# A nanobody at the helix and strand of a DUF3179 protein

Let us begin with a leucine. It sat on a helix near the N-terminus of our target, a DUF3179 domain-containing protein from Actinomycetes, and every CDR loop of the starting nanobody reached it.

The target sequence: MNDVDRLLAQCSWLAEDISVGGPPEQHRPVKLPGLPAFSRLLSTATTTPVRIDGVGHELLAWGPAAARRGWLCRSPEPDDNGAEVPETLRSVWTATGGIVGHFGEPTSPWWWINCDAVLTREAAGSGVDGVFAAYRWMWTDEGLEVPVKSEDFVVVATEANGNLTLAHRRTGEIIWFAPDHAESGVSVLPGCPEYTLYTFDAAPDLPSWVEAGATQWGS

The starting nanobody, 125 residues long: QVQLVESGGGSVQAGGSLRLSCAASGSTSNILSMGWFRQAPGKEREGVAALFPSDGDKYYANSVKGRFTVSLDNAKNTVYLQMNSLKPEDTALYYCAARQRVEGSGGSTIYRLYWGQGTQVTVSA

Predicted structure:
């Protein structure tokens, strides 16, 4: 069973033909400032080039056959310095276009387990205004105002249940919009009711959040 | 080429059950997986369930896990979807799909997906 077979088993219904562009190879060296764990993880992967609906991807994989794990990633693109996103995110995009699927699981809890997209341009380009508008009643029913401006944030992860991880465009501060369910290790953002906005206790900004996800995956 | 023909769709009340069938014919060698997608009006097509004939492994979307069961009759090259505890949000056009591993030009490998025509499932409140 090769890594493309493993991906298709878990991301079972990619609705497009998949074209394998070559054999598995060692990933190129990666050194992203401030992201040593993420860089090491990418640098140690086996990579398989694939195209899905004509769009370039890299299938990254780690571990022995009995515990093989992998990420389906968008291909990296040249730095687009016109984008109004955190520097960390633009830096990541020079090494990978972000994660759009995975197979296997680490033995430790992994923050990205339920994510449909992590660190993609598509997610960062989506708007958050409509989501905040739809859920504003959760604050106003408590006599509160939403304490952040939706236009100041970009999406850095989407979850299948509708939860979003957001990064502040200028500062890189991370908040988590979790109307469905919240886990341990988070705190309600000051000024917010339960099931709205949280911070991650151990990962207050985008670099620390990326490093946490990489460290959890590698464990 | 692989041809897929679905049957078993229809209308049912919430809480009811339906069983979909999909018969595969044609060049069926190197089929990696068989299974089901669905598409509700105004939404993107989504995966529902898949089965890998080589080892019998089965996979389900979270929204149907515990309620739907995929199975294969190898002798008939037919995959089934047993749908129990149906909900109005399960209303969709259901497509059978089969993925085949083929060699492309230049030594590339293609994982080609074949589709049936679809069968409608409607679940009333």
């Amino acid at each position: 069973m090769n890594d493309v077979d493993r991906l298709l088993a878990q991301c079972s219904w990619l609705a497009e033909d998949i074209s394998v562009g070559g054999p598995p190879e060692q990933h190129r060296p990666v050194k992203l400032p401030g992201l040593p764990a993420f860089s090491r993880l990418l640098s140690t992967a086996t990579t398989t080039p694939v195209r899905i609906d004509g769009v370039g991807h890299e299938l990254l994989a780690w571990g022995p056959a009995a515990a093989r794990r992998g990420w389906l990633c968008r291909s990296p693109e040249p730095d687009d310095n016109g984008a109004e996103v955190p520097e960390t995110l633009r830096s990541v995009w020079t090494a990978t276009g972000g994660i759009v699927g995975h197979f296997g699981e680490p033995t430790s809890p992994w923050w990205w387990i339920n994510c449909d997209a992590v660190l993609t341009r598509e997610a960062a380009g989506s708007g958050v205004d409509g989501v905040f508008a739809a859920y504003r009643w959760m604050w106003t029913d408590e006599g509160l105002e939403v304490p952040v401006k939706s236009e100041d944030f970009v999406v850095v992860a989407t979850e299948a249940n509708g939860n979003l991880t957001l990064a502040h465009r200028r500062t890189g501060e991370i908040i988590w919009f979790a109307p469905d369910h919240a886990e341990s290790g988070v705190s309600v953002l000051p000024g917010c009711p339960e099931y709205t906005l949280y911070t991650f206790d151990a990962a207050p900004d985008l670099p620390s959040w990326v490093e946490a996800g990489a460290t959890q995956w590698g464990s | 080429q692989v041809q897929l023909v679905e049957s078993g769709g229809g209308s049912v009340q919430a809480g009811g059950s339906l069983r979909l069938s999909c018969a595969a014919s044609g060049s069926t060698s190197n089929i990696l997986s068989m299974g089901w997608f669905r598409q509700a009006p105004g939404k993107e097509r989504e995966g529902v369930a898949a089965l890998f004939p080589s080892d019998g492994d089965k996979y389900y979307a979270n929204s149907v896990k515990g309620r739907f069961t995929v199975s294969l009759d190898n002798a008939k090259n037919t995959v089934y979807l047993q749908m129990n505890s149906l909900k109005p949000e399960d209303t969709a056009l259901y497509y059978c799909a089969a993925r085949q591993r083929v060699e492309g030009s230049g030594g590339s490998t293609i994982y080609r997906l074949y589709w049936g025509q679809g069968t409608q499932v409607t679940v009333s409140a």

Everything I say about structures and binding comes from computation, not measurement. Residues are numbered sequentially along each chain, without an antibody numbering scheme.

The leucine was target L8, and the binder's L32, F52, R99 and Y111 gathered around it. CDR3 also followed the target's adjoining loop and short strand, from L14 to V20. Each design applied one or more swaps to the best binder so far, which I will call the incumbent.

## The CDR2 rim and the approach to the strand

With the swap S54E, the complex was predicted to form about as readily as before. Neither serine nor glutamate at this CDR2 position kept a steady contact with the target, and the starting design remained the incumbent.

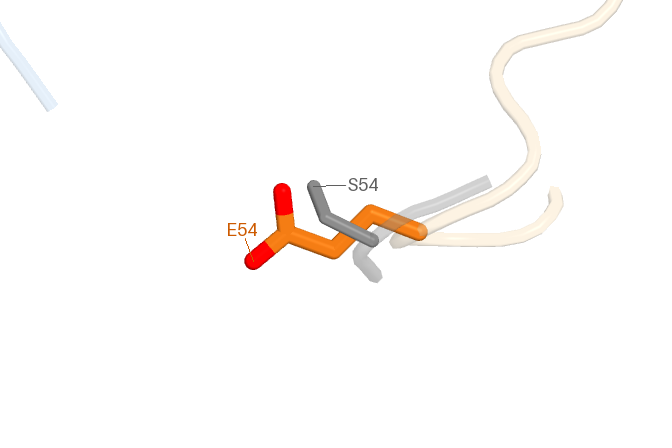
The S54E swap, old side chain gray and new orange, with no target residue near enough to be drawn in the blue used for the target. The close-ups each come from a single predicted structure, whose polar contacts are dashed; some don't hold up in repeat predictions, and the text doesn't count them.

With T109A, the binder's modelled hold on the target tightened. Both residues at this CDR3 position rested against target V20 and shared a backbone hydrogen bond with it. The contacts therefore do not explain the gain, though threonine's hydroxyl and extra bulk seemed dispensable. A109 was carried forward.

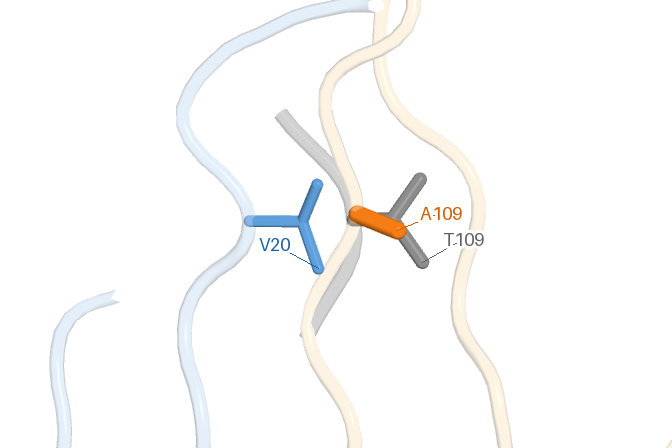
T109A beside target V20.

For the R101P variant, predicted affinity fell far below the incumbent's. This CDR3 arginine had only grazed target N2 and D5, yet with proline the binder could not be placed reliably. Proline restricts the backbone and lacks an amide hydrogen, so it may have distorted the loop.

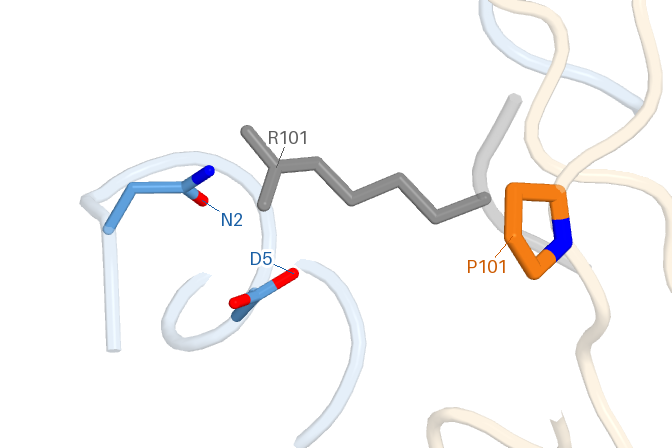
R101P with target N2 and D5.

The computed verdict on S108P was that it seemed to hurt binding. In CDR3, serine had brushed target V20, G21 and G22, whereas proline brushed S19 and V20. Perhaps a rigid ring sat poorly next to the backbone pairing made by binder A109. Serine stayed.

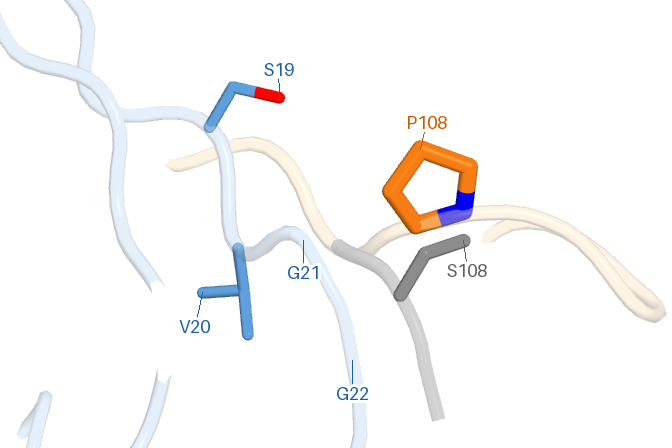
S108P with target S19, V20, G21 and G22.

## The helix face and the strand edge

Assessing L32Y, F52Y, Y59W and A109V together suggested far poorer predicted binding. In the incumbent, L32 of CDR1 had leaned on target L8, while in CDR2, F52 covered target L8, A9 and S12 and Y59 made only glancing contact. No trustworthy pose emerged afterward. Every swap added bulk, so crowding was plausible, but none could be blamed alone.

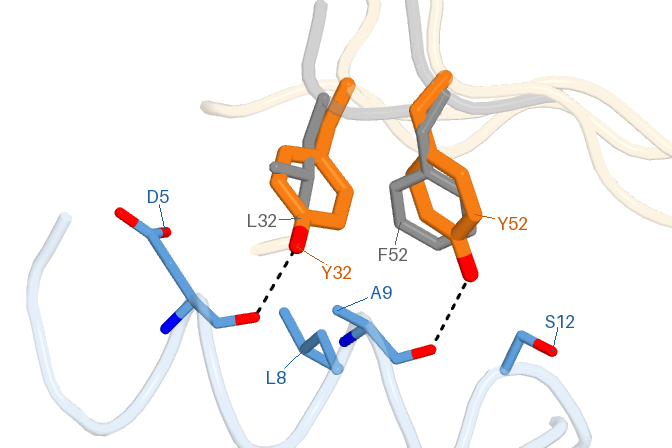
F52Y and L32Y with target D5, L8, A9 and S12.

When the binder took on Y59V, G106K, S108R and A109Q, the complex was expected to form much less readily. Binder Y59 had skimmed target A9, S12 and W13, the CDR3 residues G106 and S108 had skimmed the stretch around target G22, and A109 had paired with target V20. The variant's placement was too uncertain to reveal a cause, and the incumbent stood.

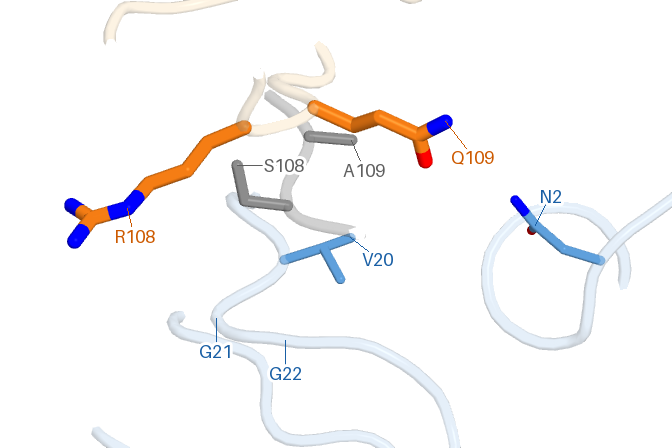
A109Q and S108R with target N2, V20, G21 and G22.

## The connecting loop and its neighbors

With L113I, the predicted grip tightened. Like leucine, isoleucine at this CDR3 position lay against target A15 while its backbone hydrogen-bonded to target D17. Branching closer to the backbone may have improved the fit or steadied the chain, though the contacts showed no difference. I113 joined A109 in the incumbent.

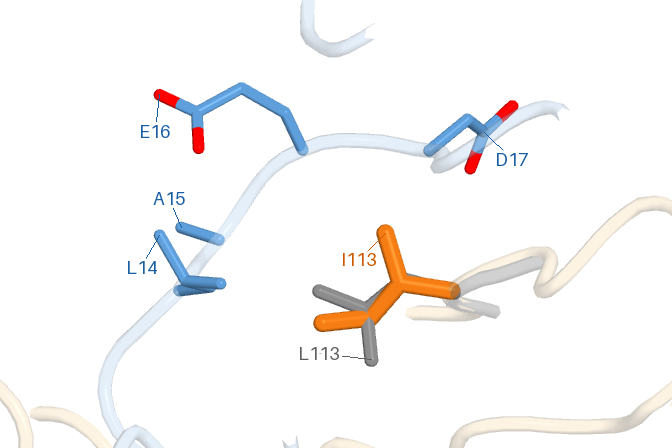
L113I with target L14, A15, E16 and D17.

For I113N, computed affinity dropped sharply. Asparagine kept the backbone bond to target D17 and gained a hydrogen bond to the backbone of target A15, but no longer packed against that alanine. Binder F52 also lost its packing with target L8. The polar bond apparently made a poor substitute for nonpolar contact.

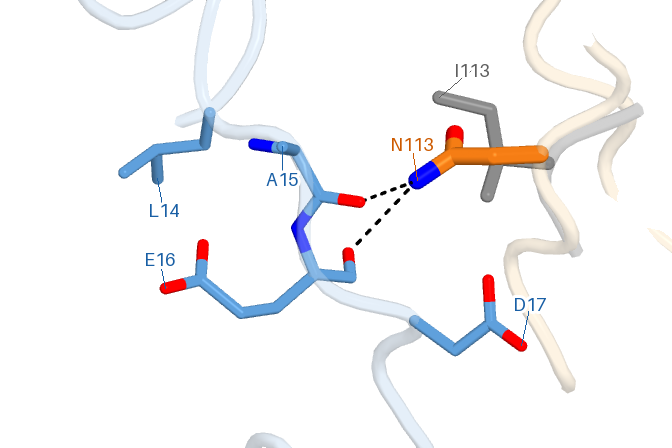
I113N beside the target loop from L14 to D17.

The combination of L32E, R101I, G107D and Y111H seemed to hurt modelled binding badly. Binder Y111, in CDR3, had bridged helix and strand: it hydrogen-bonded to target N2 and D5, nestled against V4, L8 and V20, and paired backbones with I18. Binder L32 had rested on target D5 and L8, while R101 and G107 made only light contact. No dependable pose remained. Histidine may have been too short for the bridge, or glutamate repelled by target D5, but these effects could not be separated.

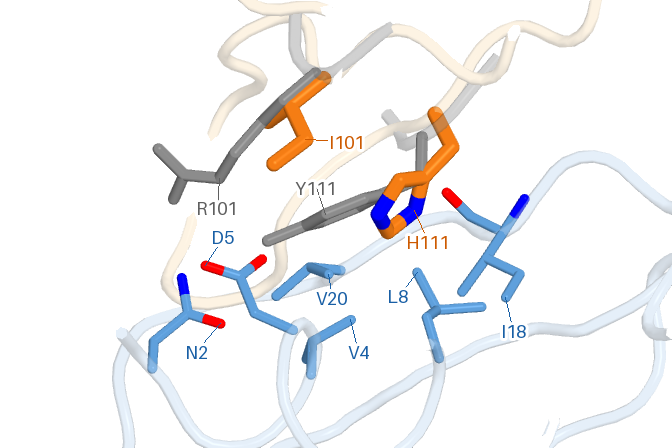
Y111H and R101I, laid onto the earlier design's pose, with target N2, V4, D5, L8, I18 and V20.

Evaluating I113R pointed to poorer predicted binding. Arginine preserved the contacts with target A15 and D17 and added hydrogen bonds to the backbone of target S12 and L14. However, binder R112 stopped packing against D17. Accommodating a long, charged side chain may have cost more than the new bonds returned, and isoleucine stayed.

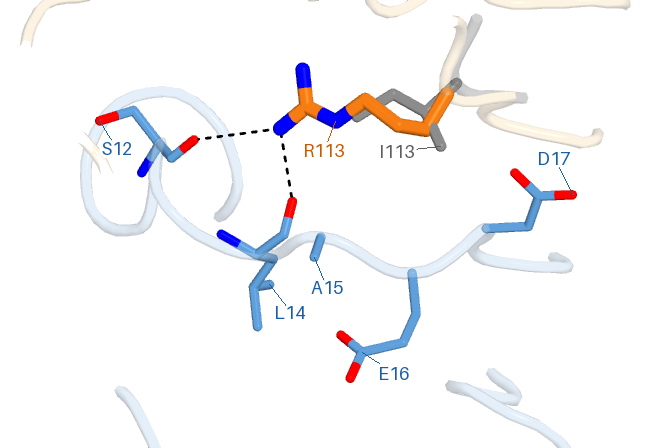
I113R with target S12, L14, A15, E16 and D17.

When the binder underwent R112P, the complex was predicted to form less readily. This CDR3 arginine had lain against target D17, whereas proline found no lasting contact. Binder Y111 gained packing with target I18, but A109 lost its packing with target V20, and I113 its backbone bond to D17. Proline probably shifted the way this segment lay along the target.

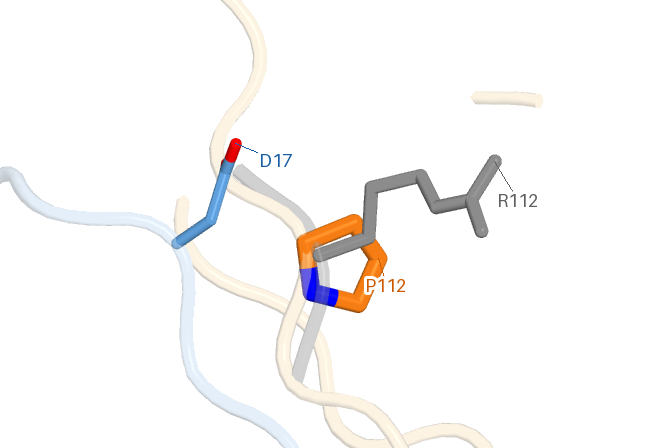
R112P beside target D17.

## Across the strand and helix

With A109L, the computed hold loosened. Leucine kept alanine's backbone bond and packing with target V20, so the contacts offered no explanation. Since alanine had also outperformed threonine, I would infer that a small side chain suited this position.

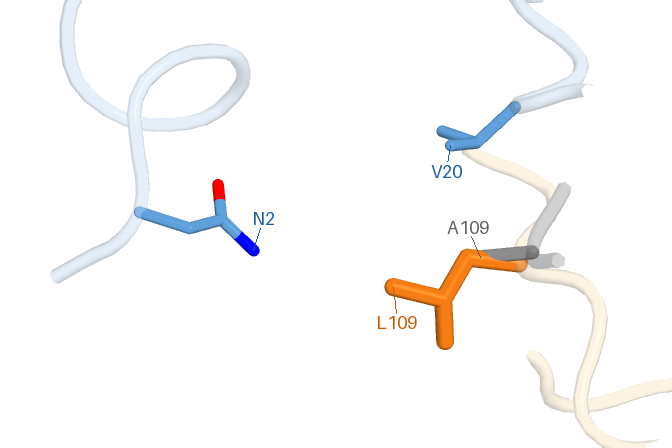
A109L with target N2 and V20.

For the design carrying Y59W, R101V, A109K and Y111D, expected affinity fell steeply. The swaps replaced side chains that had met target A9, N2, D5 and V20, among others, and no credible pose resulted. Aspartate at binder position 111 would remove the bridging ring and put negative charge near target D5, a plausible cause that this design did not isolate.

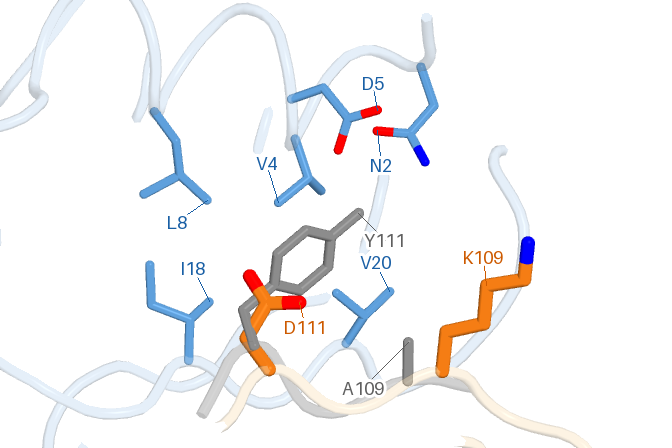
Y111D and A109K, laid onto the earlier design's pose, with target N2, V4, D5, L8, I18 and V20.

On its own, L32D seemed to harm predicted binding. Leucine had packed against target D5 and L8, while aspartate brought a like charge close to D5. Binder F37, in the framework, also lost its packing with target W13, as did A109 with target V20. Repulsion and the missing nonpolar surface were the likely reasons, and L32 stayed.

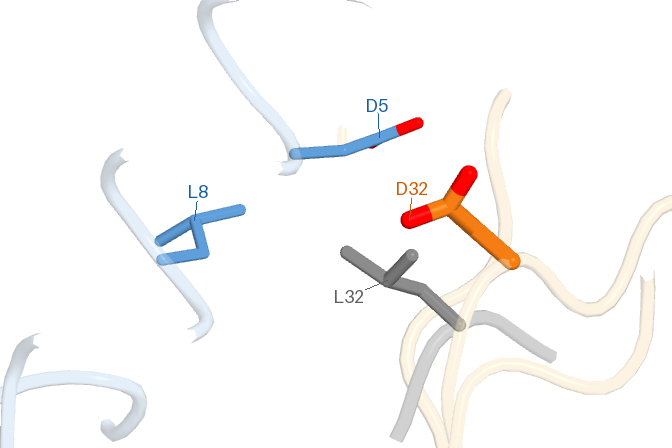
L32D with target D5 and L8.

## CDR3 along the loop and strand

Assessing E103D, S108R, I110T and R112K, all in CDR3, suggested better predicted binding, and all four were carried forward. Binder position 103 still had no steady contact, and 110 still only grazed target I18 and S19. R108 now packed against target G21, which serine had merely brushed. K112 kept the packing with target D17 and formed a salt bridge to it, which arginine had made in the starting design but not in the incumbent. Either new contact could have helped, but no swap earned the credit alone.

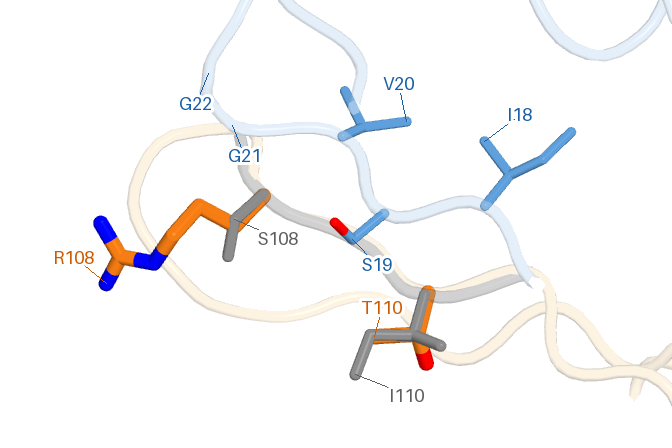
S108R and I110T with the target stretch from I18 to G22.

When this new incumbent underwent I113R, the complex was expected to form far less readily. Arginine kept the backbone bond to target D17 and reached the backbone of target L14, but this time lost the packing with A15. Taken with the earlier swaps here, that suggested a preference for a compact hydrophobic side chain.

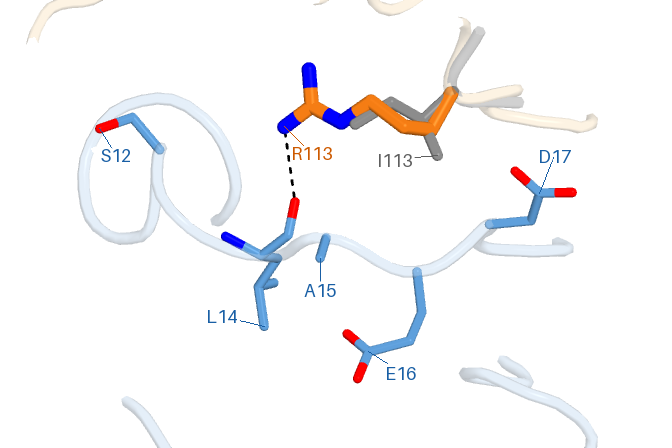
I113R among target S12, L14, A15, E16 and D17.

## The whole interface

The best design carried E103D, S108R, T109A, I110T, R112K and L113I. Its predicted binding was far better than the starting nanobody's, although its interface was modelled with only moderate confidence.

Its sequence: QVQLVESGGGSVQAGGSLRLSCAASGSTSNILSMGWFRQAPGKEREGVAALFPSDGDKYYANSVKGRFTVSLDNAKNTVYLQMNSLKPEDTALYYCAARQRVDGSGGRATYKIYWGQGTQVTVSA

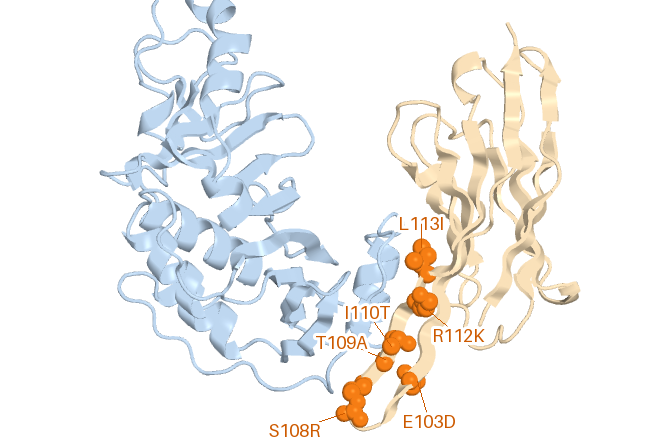
The final complex, target pale blue and binder pale orange, with side chains that differ from the start as orange spheres.

So what did this target want? The predictions favored a CDR3 whose backbone bonded to target D17, I18 and V20, with a small residue at binder position 109 and isoleucine at 113 against target A15. A positive side chain at 112 complemented target D17, though lysine there and arginine at 108 improved the design only as part of a group.

On the helix, the favored designs kept hydrophobic L32 and aromatic F52 and Y111 around target L8. Binder R99 bonded to the target loop's backbone, R101 paired with target D5, and framework F37 and W115 covered the patch at target W13 and A15, although R99, F37 and W115 were never varied.

The predictions disfavored proline at binder positions 101, 108 and 112, negative charge at 32, extra bulk at 109, and polar or charged side chains at 113, even when they added hydrogen bonds.